Biochemist: The target is large ribosomal subunit protein bL21c from Guillardia theta: MKYAIIEASGKQFWVEPGRFYDFNSLNVEPGDKIALTRVLLINDNGNITVGKPCLDNVKVEATVLGHLRGQKVTVYKMQPKKKTRKKQGHRTNLTRLLIDNIIN

The starting binder is a nanobody, numbered sequentially along its chain: ELQLVESGGGLVQAGGSLTVSCAASGRTFDIVLMGWSRQAPGKERELVAGIFRGVTKKYADTVKGRFTISRDNAKNTLYLQMNSLKPEDTAMYYCAAVLLVGVTTAKEYWGQGTQVTVSG

This is the structural model for those sequences.
């Protein structure tokens, strides 16, 4: 069994090759191939290595599958005005990534 | 040395619920990962659920929505709440922990297991 624990956008993901996961929105297009380099832990068939905080020569290759609808949030009524418009101008969608391989 | 002791297994009817526990003792300060695996007779051991540094959780597809993993760091105890149990959940349930033993080197420890049998 091969898996990794990675960090992206302040969140941690326990990932396996051949599966897809939904990350906070990335500026990428469907079909793009990307590398996730903040790898905190790998398990390579029982050989477990832990980063401090990240492993230096490990990366996770992924293919962008697409973007998903973000959570719809009405923030104007519950927050100070000075920051509400800035959050309204950002896309809060998710980006679905297929994990292709863990390269170590 | 780290020791892991599972408890809470037993016989339960299909559709029922059960909580299994894993008490960790000894060298517990450097545990980075804990989880539950299960093995049914004649099958390979499979990961059921895991928790990384008390925060990041993973579940096998076959248990998502029915099982919940949690860890009480103060008691060094890992829990698995199992709801809506099915006969195919029948297995020996093993607690595992990954302990940091060097700068980047870790070792995996296993408990003796606790039997869960779902009838019905």
């Amino acid at each position: 069994m091969k898996y990794a624990i990675i960090e992206a956008s302040g969140k941690q993901f326990w990932v396996e090759p051949g599966r897809f996961y939904d990350f906070n929105s990335l500026n990428v297009e469907p079909g793009d191939k990307i590398a996730l380099t903040r790898v905190l832990l790998i398990n390579d068939n029982g050989n477990i290595t832990v980063g401090k905080p990240c492993l230096d020569n490990v990366k996770v290759e992924a293919t962008v599958l697409g973007h998903l609808r973000g959570q719809k949030v009405t923030v104007y009524k519950m927050q100070p005005k000075k920051k509400t418009r800035k959050k309204q101008g950002h896309r809060t969608n998710l980006t679905r990534l297929l994990i292709d391989n863990i390269i170590n | 040395e780290l020791q892991l002791v599972e408890s809470g297994g037993g016989l339960v009817q299909a559709g029922g619920s059960l909580t299994v526990s894993c008490a960790a003792s000894g060298r517990t300060f450097d545990i980075v990962l804990m989880g539950w695996s299960r093995q049914a007779p004649g099958k390979e051991r499979e990961l059921v659920a895991g928790i990384f540094r008390g925060v990041t959780k993973k579940y096998a597809d076959t248990v998502k929505g029915r099982f919940t993993i949690s860890r009480d760091n103060a008691k060094n105890t890992l829990y698995l709440q199992m709801n809506s149990l099915k006969p195919e959940d029948t297995a020996m349930y093993y607690c595992a922990a990954v302990l940091l033993v060097g700068v980047t080197t870790a070792k995996e420890y296993w408990g003796q297991g606790t039997q869960v049998t779902v009838s019905g």

Structural biologist: Every structure and every shift in binding we discuss is computed, not measured.

Biochemist: What does F52H, in the binder's CDR2, do?

Structural biologist: Predicted affinity is lower, so the starting design remains the incumbent, our best so far. Histidine is smaller and more polar than phenylalanine, but neither design can be placed reliably on the target, so contacts cannot explain the loss.

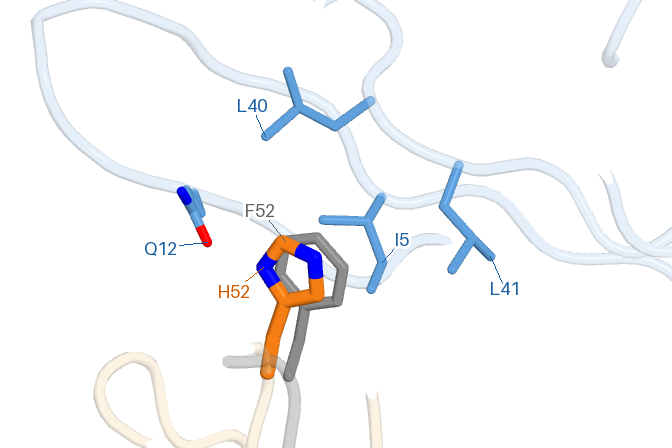
F52H, with the old side chain in gray, the new one in orange and target Ile5, Gln12, Leu40 and Leu41 in blue. The close-ups each come from a single predicted structure, whose polar contacts are dashed; some don't hold up in repeat predictions, and the text doesn't count them.

Biochemist: And A106G, in CDR3?

Structural biologist: Predicted affinity is about the same, and the incumbent stays. Removing the methyl group gives the backbone more freedom, but how the binder docks remains uncertain.

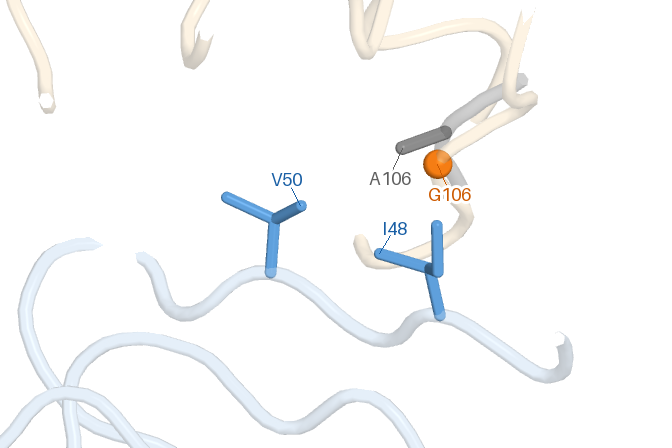
A106G beside target Ile48 and Val50.

Biochemist: What about I51L, in CDR2?

Structural biologist: It is expected to leave affinity essentially unchanged and is not kept. The change only moves a branch within a hydrophobic side chain, and there is still no dependable binding arrangement.

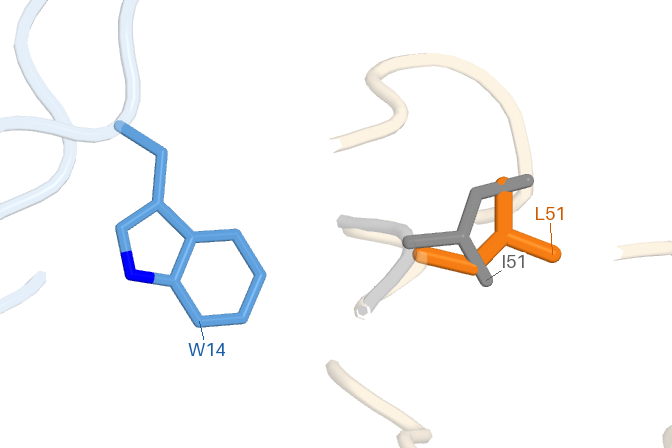
I51L with target Trp14.

Biochemist: How does K58L, also in CDR2, fare?

Structural biologist: It is predicted to stabilize the complex greatly, and this candidate becomes the incumbent. The binder now takes up a defined position, with its Leu58 against target Ile5, Gln12 and Trp14, all on strands. Leucine probably suits this largely hydrophobic patch because it can be buried without the cost of stripping water from lysine's charge.

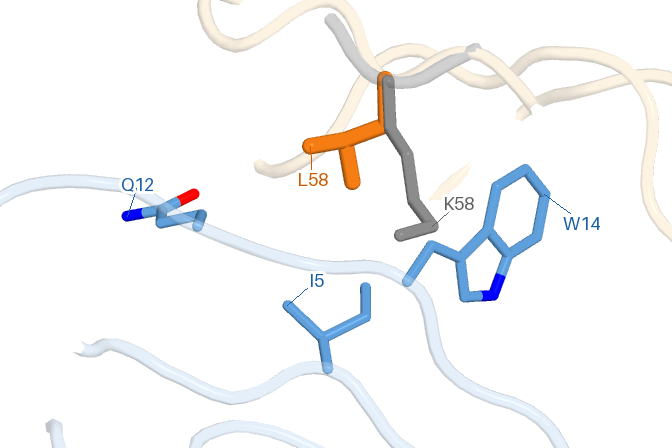
K58L near target Ile5, Gln12 and Trp14, with the old binder laid onto the new pose.

Biochemist: With Leu58 in the binder, what does F29S do in CDR1?

Structural biologist: Predicted affinity hardly moves, so the binder keeps Phe29. Neither side chain makes a lasting contact with the target, which may be why such a difference in size matters so little.

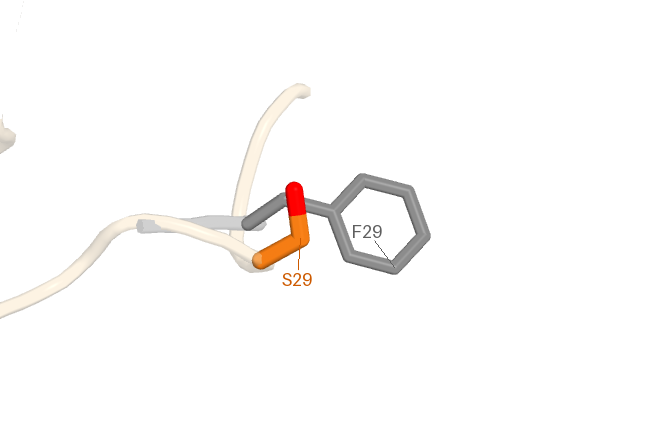
F29S, with no target residue near enough to draw.

Biochemist: Suppose F52H, R53N and A106G come together.

Structural biologist: The complex is predicted to be about as stable as before, and the incumbent stands. Binder Phe52 rests against target Ile5, Gln12, Leu40 and Leu41; His52 keeps Ile5 and Leu40 and hydrogen-bonds to Gln12, while binder Thr56 loses its own bond to that glutamine. In CDR2, Asn53 gives up the hydrogen bond from Arg53 to the backbone of target Gly51. Binder Gly106 retains a backbone hydrogen bond with target Ile48 but lacks alanine's packing there. The gains and losses may roughly cancel.

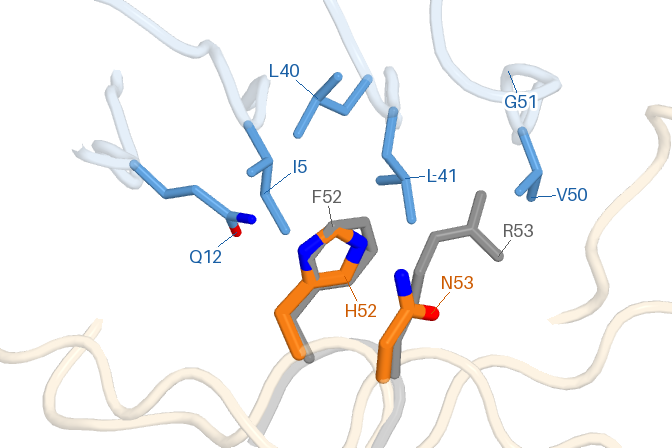
F52H and R53N with target Ile5, Gln12, Leu40, Leu41, Val50 and Gly51.

Biochemist: And M34W with F52H and A106G?

Structural biologist: That combination is expected to enhance affinity, and all three changes join K58L in the new incumbent. Binder positions 52, 56 and 106 trade contacts just as in the previous candidate, but Arg53 is retained. Position 34, in CDR1, has no persistent target contact as either methionine or tryptophan. The larger ring might support the binding loops from within, but the contacts don't explain the gain, and no single change can take the credit.

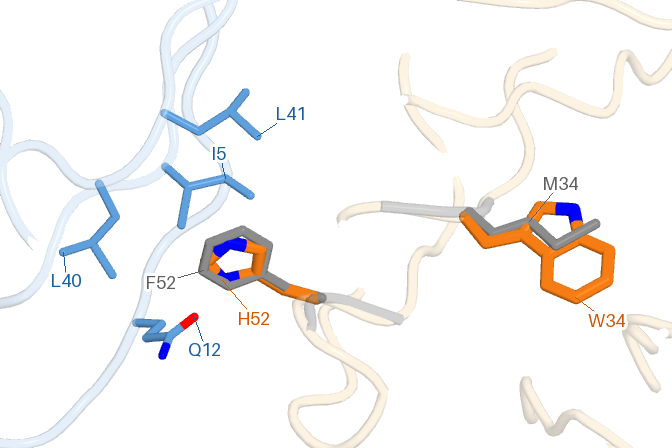
F52H and M34W with target Ile5, Gln12, Leu40 and Leu41.

Biochemist: What happens with L33M, in CDR1?

Structural biologist: It is predicted to destabilize the complex, so the binder keeps Leu33. That leucine nestles among target Tyr3, Ile5, Trp14 and Leu41, whereas methionine reaches only Ile5 and Trp14. Both are hydrophobic, so the branched shape seems to matter for filling this site.

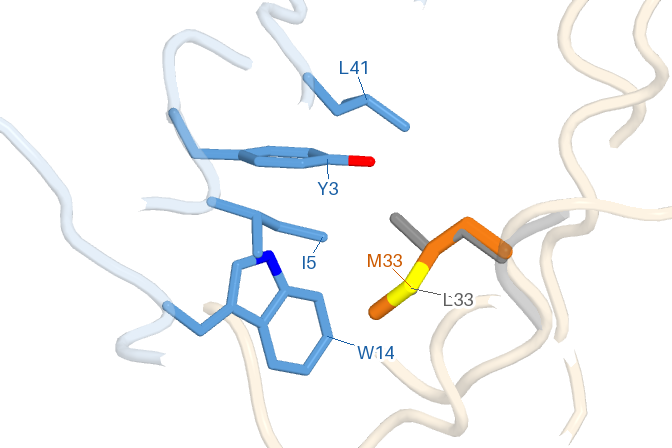
L33M among target Tyr3, Ile5, Trp14 and Leu41.

Biochemist: How about H52Y?

Structural biologist: Predicted affinity is similar, and His52 stays in the binder. Tyrosine preserves the packing against target Ile5 and Leu40 without the hydrogen bond to Gln12. That suggests the bond is dispensable when a larger ring occupies the position.

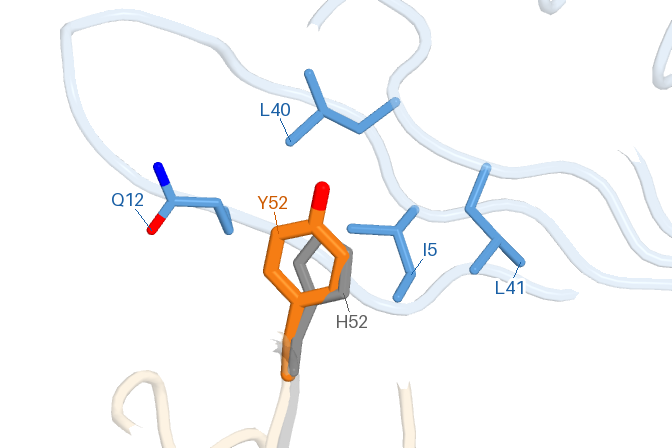
H52Y beside target Ile5, Gln12, Leu40 and Leu41.

Biochemist: What comes of combining G50I, G106D and E108R?

Structural biologist: Predicted affinity is far lower, and the candidate, which no longer docks convincingly, is set aside. In the incumbent, Gly50 of CDR2 grazes target Trp14, while Gly106 bonds to the backbone of target Ile48. Binder Glu108, in CDR3, hydrogen-bonds to target Asn43 and leans on Ile48. Replacing the glycines could crowd the interface, and reversing the charge could upset the polar contact, but these effects cannot be separated.

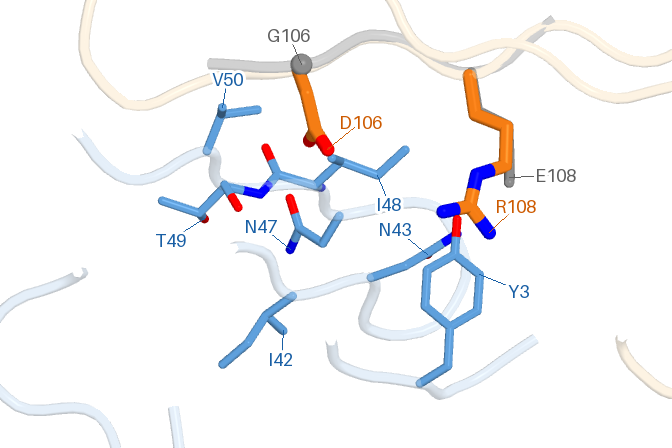
E108R and G106D laid onto the earlier design's pose, with target Tyr3, Ile42, Asn43, Asn47, Ile48, Thr49 and Val50.

Biochemist: And G106K alone?

Structural biologist: It is expected to reduce affinity sharply and is dropped. No reliable placement survives. The hydrogen bond between binder Gly106 and target Ile48 holds the backbones close together, plausibly leaving little room for a long, charged side chain.

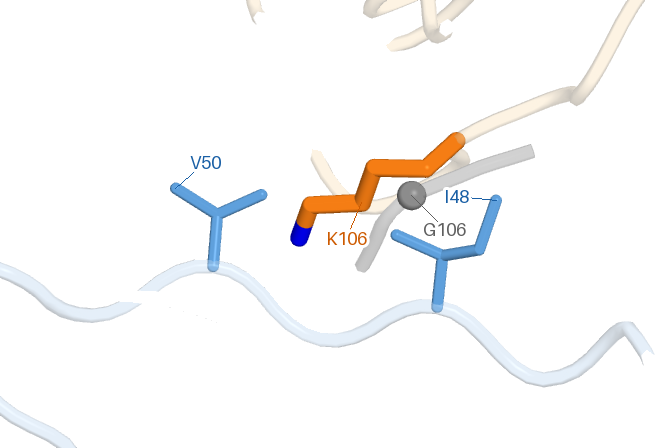
G106K beside target Ile48 and Val50.

Biochemist: What does E108Y do by itself?

Structural biologist: It is predicted to destabilize the complex severely, so binder Glu108 stays. Tyrosine still lies against target Asn43 and Ile48, but its hydrogen bond goes to target Tyr3 instead of Asn43. Elsewhere, binder Leu33 loses target Trp14, binder Thr104 loses its packing with target Lys52, and the salt bridge from binder Glu46 to target Arg19 disappears. Accommodating the ring may shift the whole binder.

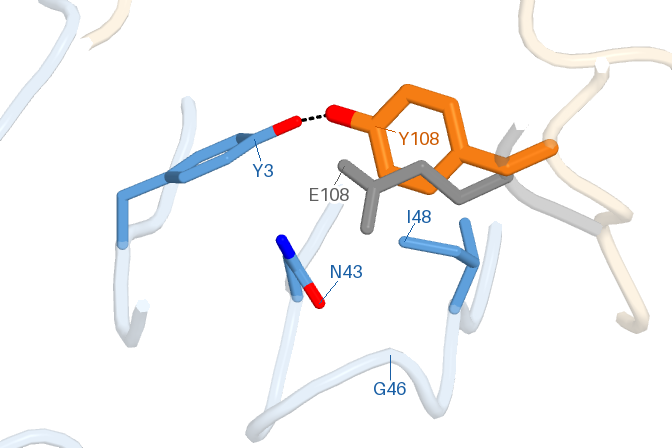
E108Y with target Tyr3, Asn43, Gly46 and Ile48.

Biochemist: Take L58V, G106I and K107L together.

Structural biologist: Predicted affinity is much lower, with no trustworthy docking, and the incumbent holds. Valine may be too short for the contacts binder Leu58 makes with target Ile5, Gln12 and Trp14, and isoleucine may obstruct the backbone bond to target Ile48. Binder Lys107, in CDR3, only brushes that same residue. Any of the changes could contribute.

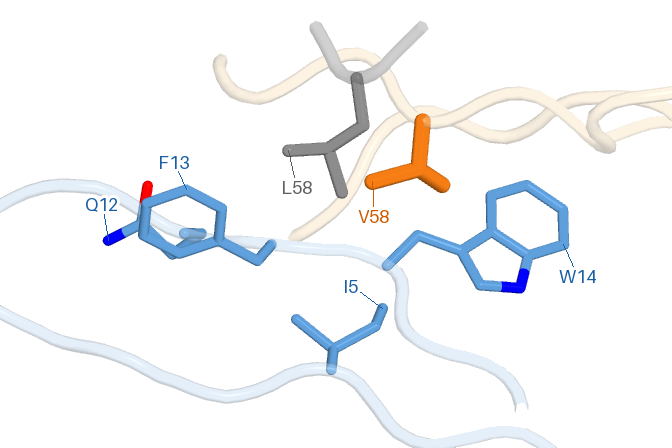
L58V near target Ile5, Gln12, Phe13 and Trp14.

Biochemist: How does G106M compare with the incumbent?

Structural biologist: It is expected to reduce affinity greatly and is not adopted. Where glycine allows backbone pairing with target Ile48, methionine leaves the binder's position unresolved. Since this neutral residue fares poorly just as lysine does, size looks like the shared problem.

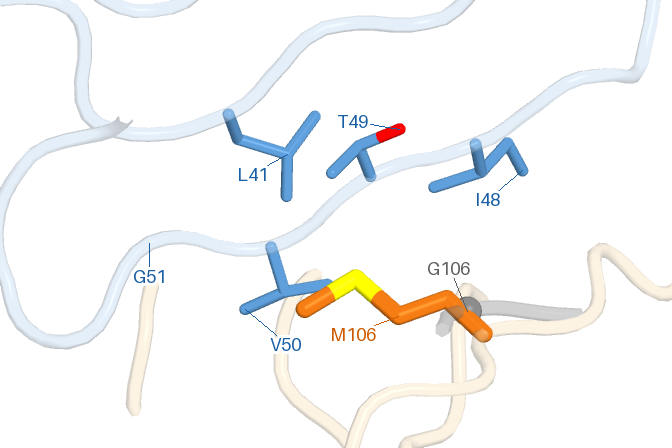
G106M laid onto the earlier design's pose, with target Leu41, Ile48, Thr49, Val50 and Gly51.

Biochemist: What about T56H, K107L and E108Y?

Structural biologist: Together they are predicted to destabilize the complex markedly, and none is kept. The incumbent's Thr56, in CDR2, sits against target Gln12, its Lys107 skims target Ile48, and its Glu108 bonds to target Asn43. The candidate has no credible arrangement to compare with those. E108Y is damaging alone and could be sufficient, so we learn little about the other two.

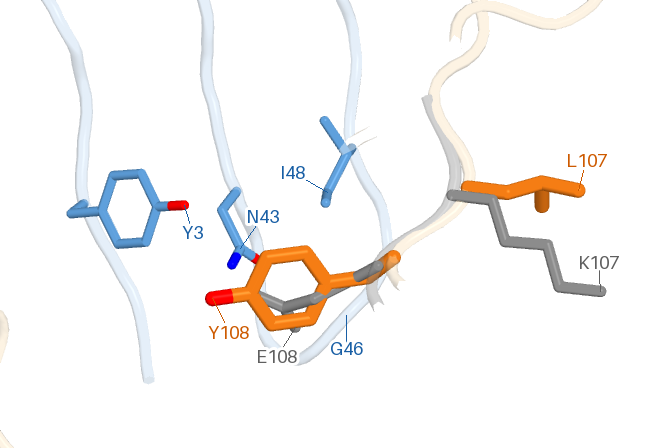
E108Y and K107L with target Tyr3, Asn43, Gly46 and Ile48.

Biochemist: And H52L with the CDR3 changes T104L and T105V?

Structural biologist: Predicted affinity is far lower, leaving the incumbent in place. Binder Leu52 keeps target Ile5 but loses Leu40 and the bond to Gln12. Binder Leu104 preserves threonine's backbone bond to target Val50 and its contact with Lys52, adding packing against Val50 and Gly51. Binder position 105 scarcely meets target Ile48 either way. Meanwhile binder Leu33 loses target Trp14, and binder Val103 loses target Lys52. The added packing apparently cannot offset the losses, though the responsible change is unclear.

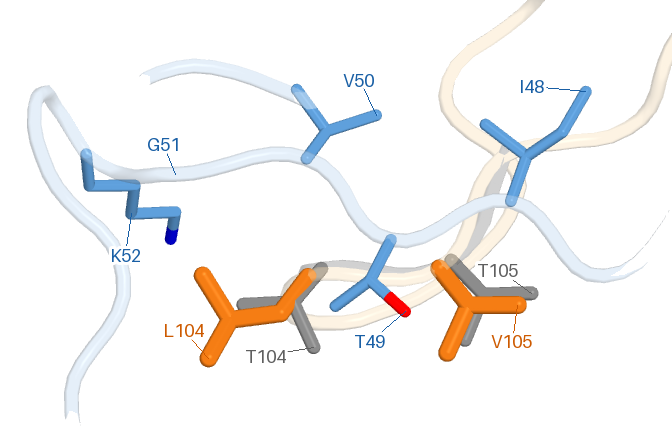
T104L and T105V along target Ile48, Thr49, Val50, Gly51 and Lys52.

Biochemist: What if G106A restores the original residue?

Structural biologist: Predicted affinity is practically unchanged, so the incumbent keeps glycine. Alanine maintains the backbone bond with target Ile48 and adds side-chain contact with it. A methyl group seems to fit, which also suggests that A106G contributes little to the earlier three-change gain.

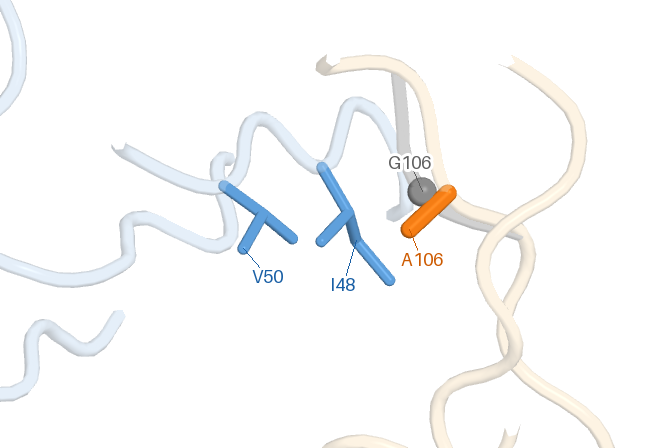
G106A beside target Ile48 and Val50.

Biochemist: How do L33Y, H52I and T56L fare?

Structural biologist: They are expected to reduce affinity steeply and are discarded. The binder no longer finds a well-defined position. In the incumbent, these residues collectively cover target Tyr3, Ile5, Gln12, Trp14, Leu40 and Leu41. Reshaping all three probably spoils the fit to that strand surface, but their individual effects are unknown.

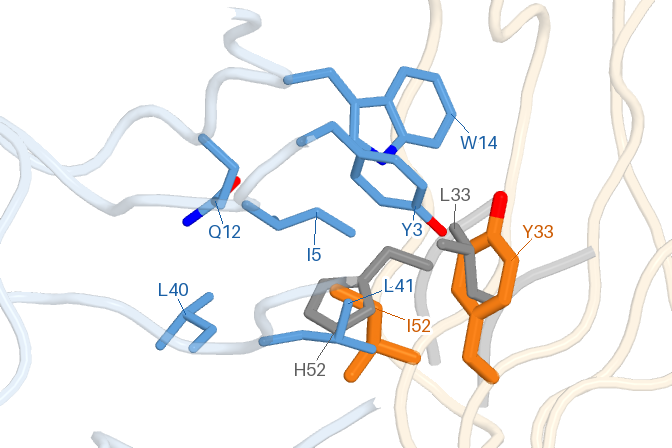
L33Y and H52I with target Tyr3, Ile5, Gln12, Trp14, Leu40 and Leu41.

Biochemist: What does G50P do?

Structural biologist: It is predicted to destabilize the complex strongly, so binder Gly50 stays. Proline presses against target Trp14, which glycine only just reaches, but binder Leu58 loses its contact with target Ile5. Proline's rigid ring may distort CDR2 and displace that leucine.

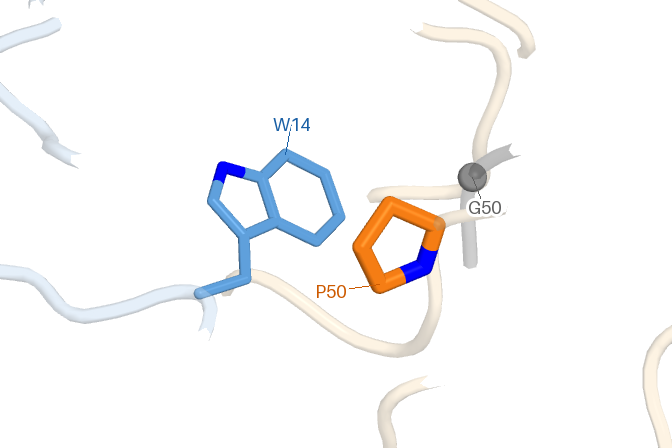
G50P beside target Trp14.

Biochemist: Which design comes out best overall?

Structural biologist: The incumbent carrying M34W, F52H, K58L and A106G. Its predicted affinity is far higher than the starting design's, although confidence in the modelled interface is only moderate.

Its sequence is: ELQLVESGGGLVQAGGSLTVSCAASGRTFDIVLWGWSRQAPGKERELVAGIHRGVTKLYADTVKGRFTISRDNAKNTLYLQMNSLKPEDTAMYYCAAVLLVGVTTGKEYWGQGTQVTVSG

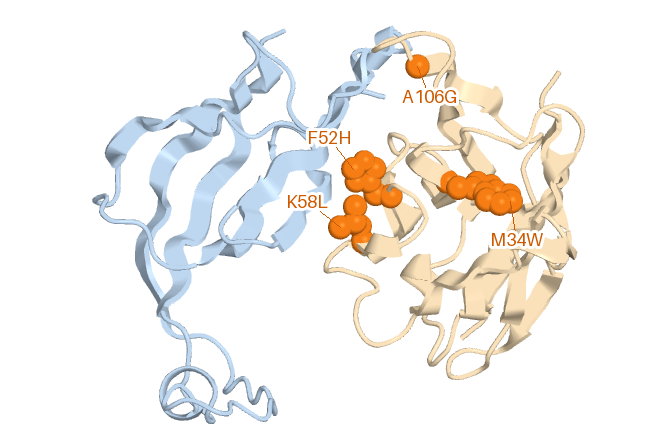
The whole final complex, with the target in pale blue, the binder in pale orange and side chains that differ from the start as orange spheres.

Biochemist: So what does this target want from a binder?

Structural biologist: The predictions favor well-fitted hydrophobic cover for the strand surface around target Ile5 and Trp14. Leucine at binder position 58 is the clearest gain, and leucine is preferred to methionine at 33. Once the binder is docked, aromatic rings appear acceptable at its position 52, against target Ile5 and Leu40.

They also favor backbone pairing, from binder positions 104 and 106 to target Val50 and Ile48 respectively, with glycine or alanine at 106, and binder Glu108 bonding to target Asn43. The modelled framework contributes too, though no candidate probes it: binder Ser37, Arg45, Leu47 and Trp110 gather around target Met1, and binder Glu46 pairs with target Arg19.

On the binder, the predictions argue against lysine at 58, long side chains at 106, proline at 50 and tyrosine at 108. In those last two cases, a new local contact comes with the loss of established ones elsewhere, so judge each change across the whole interface.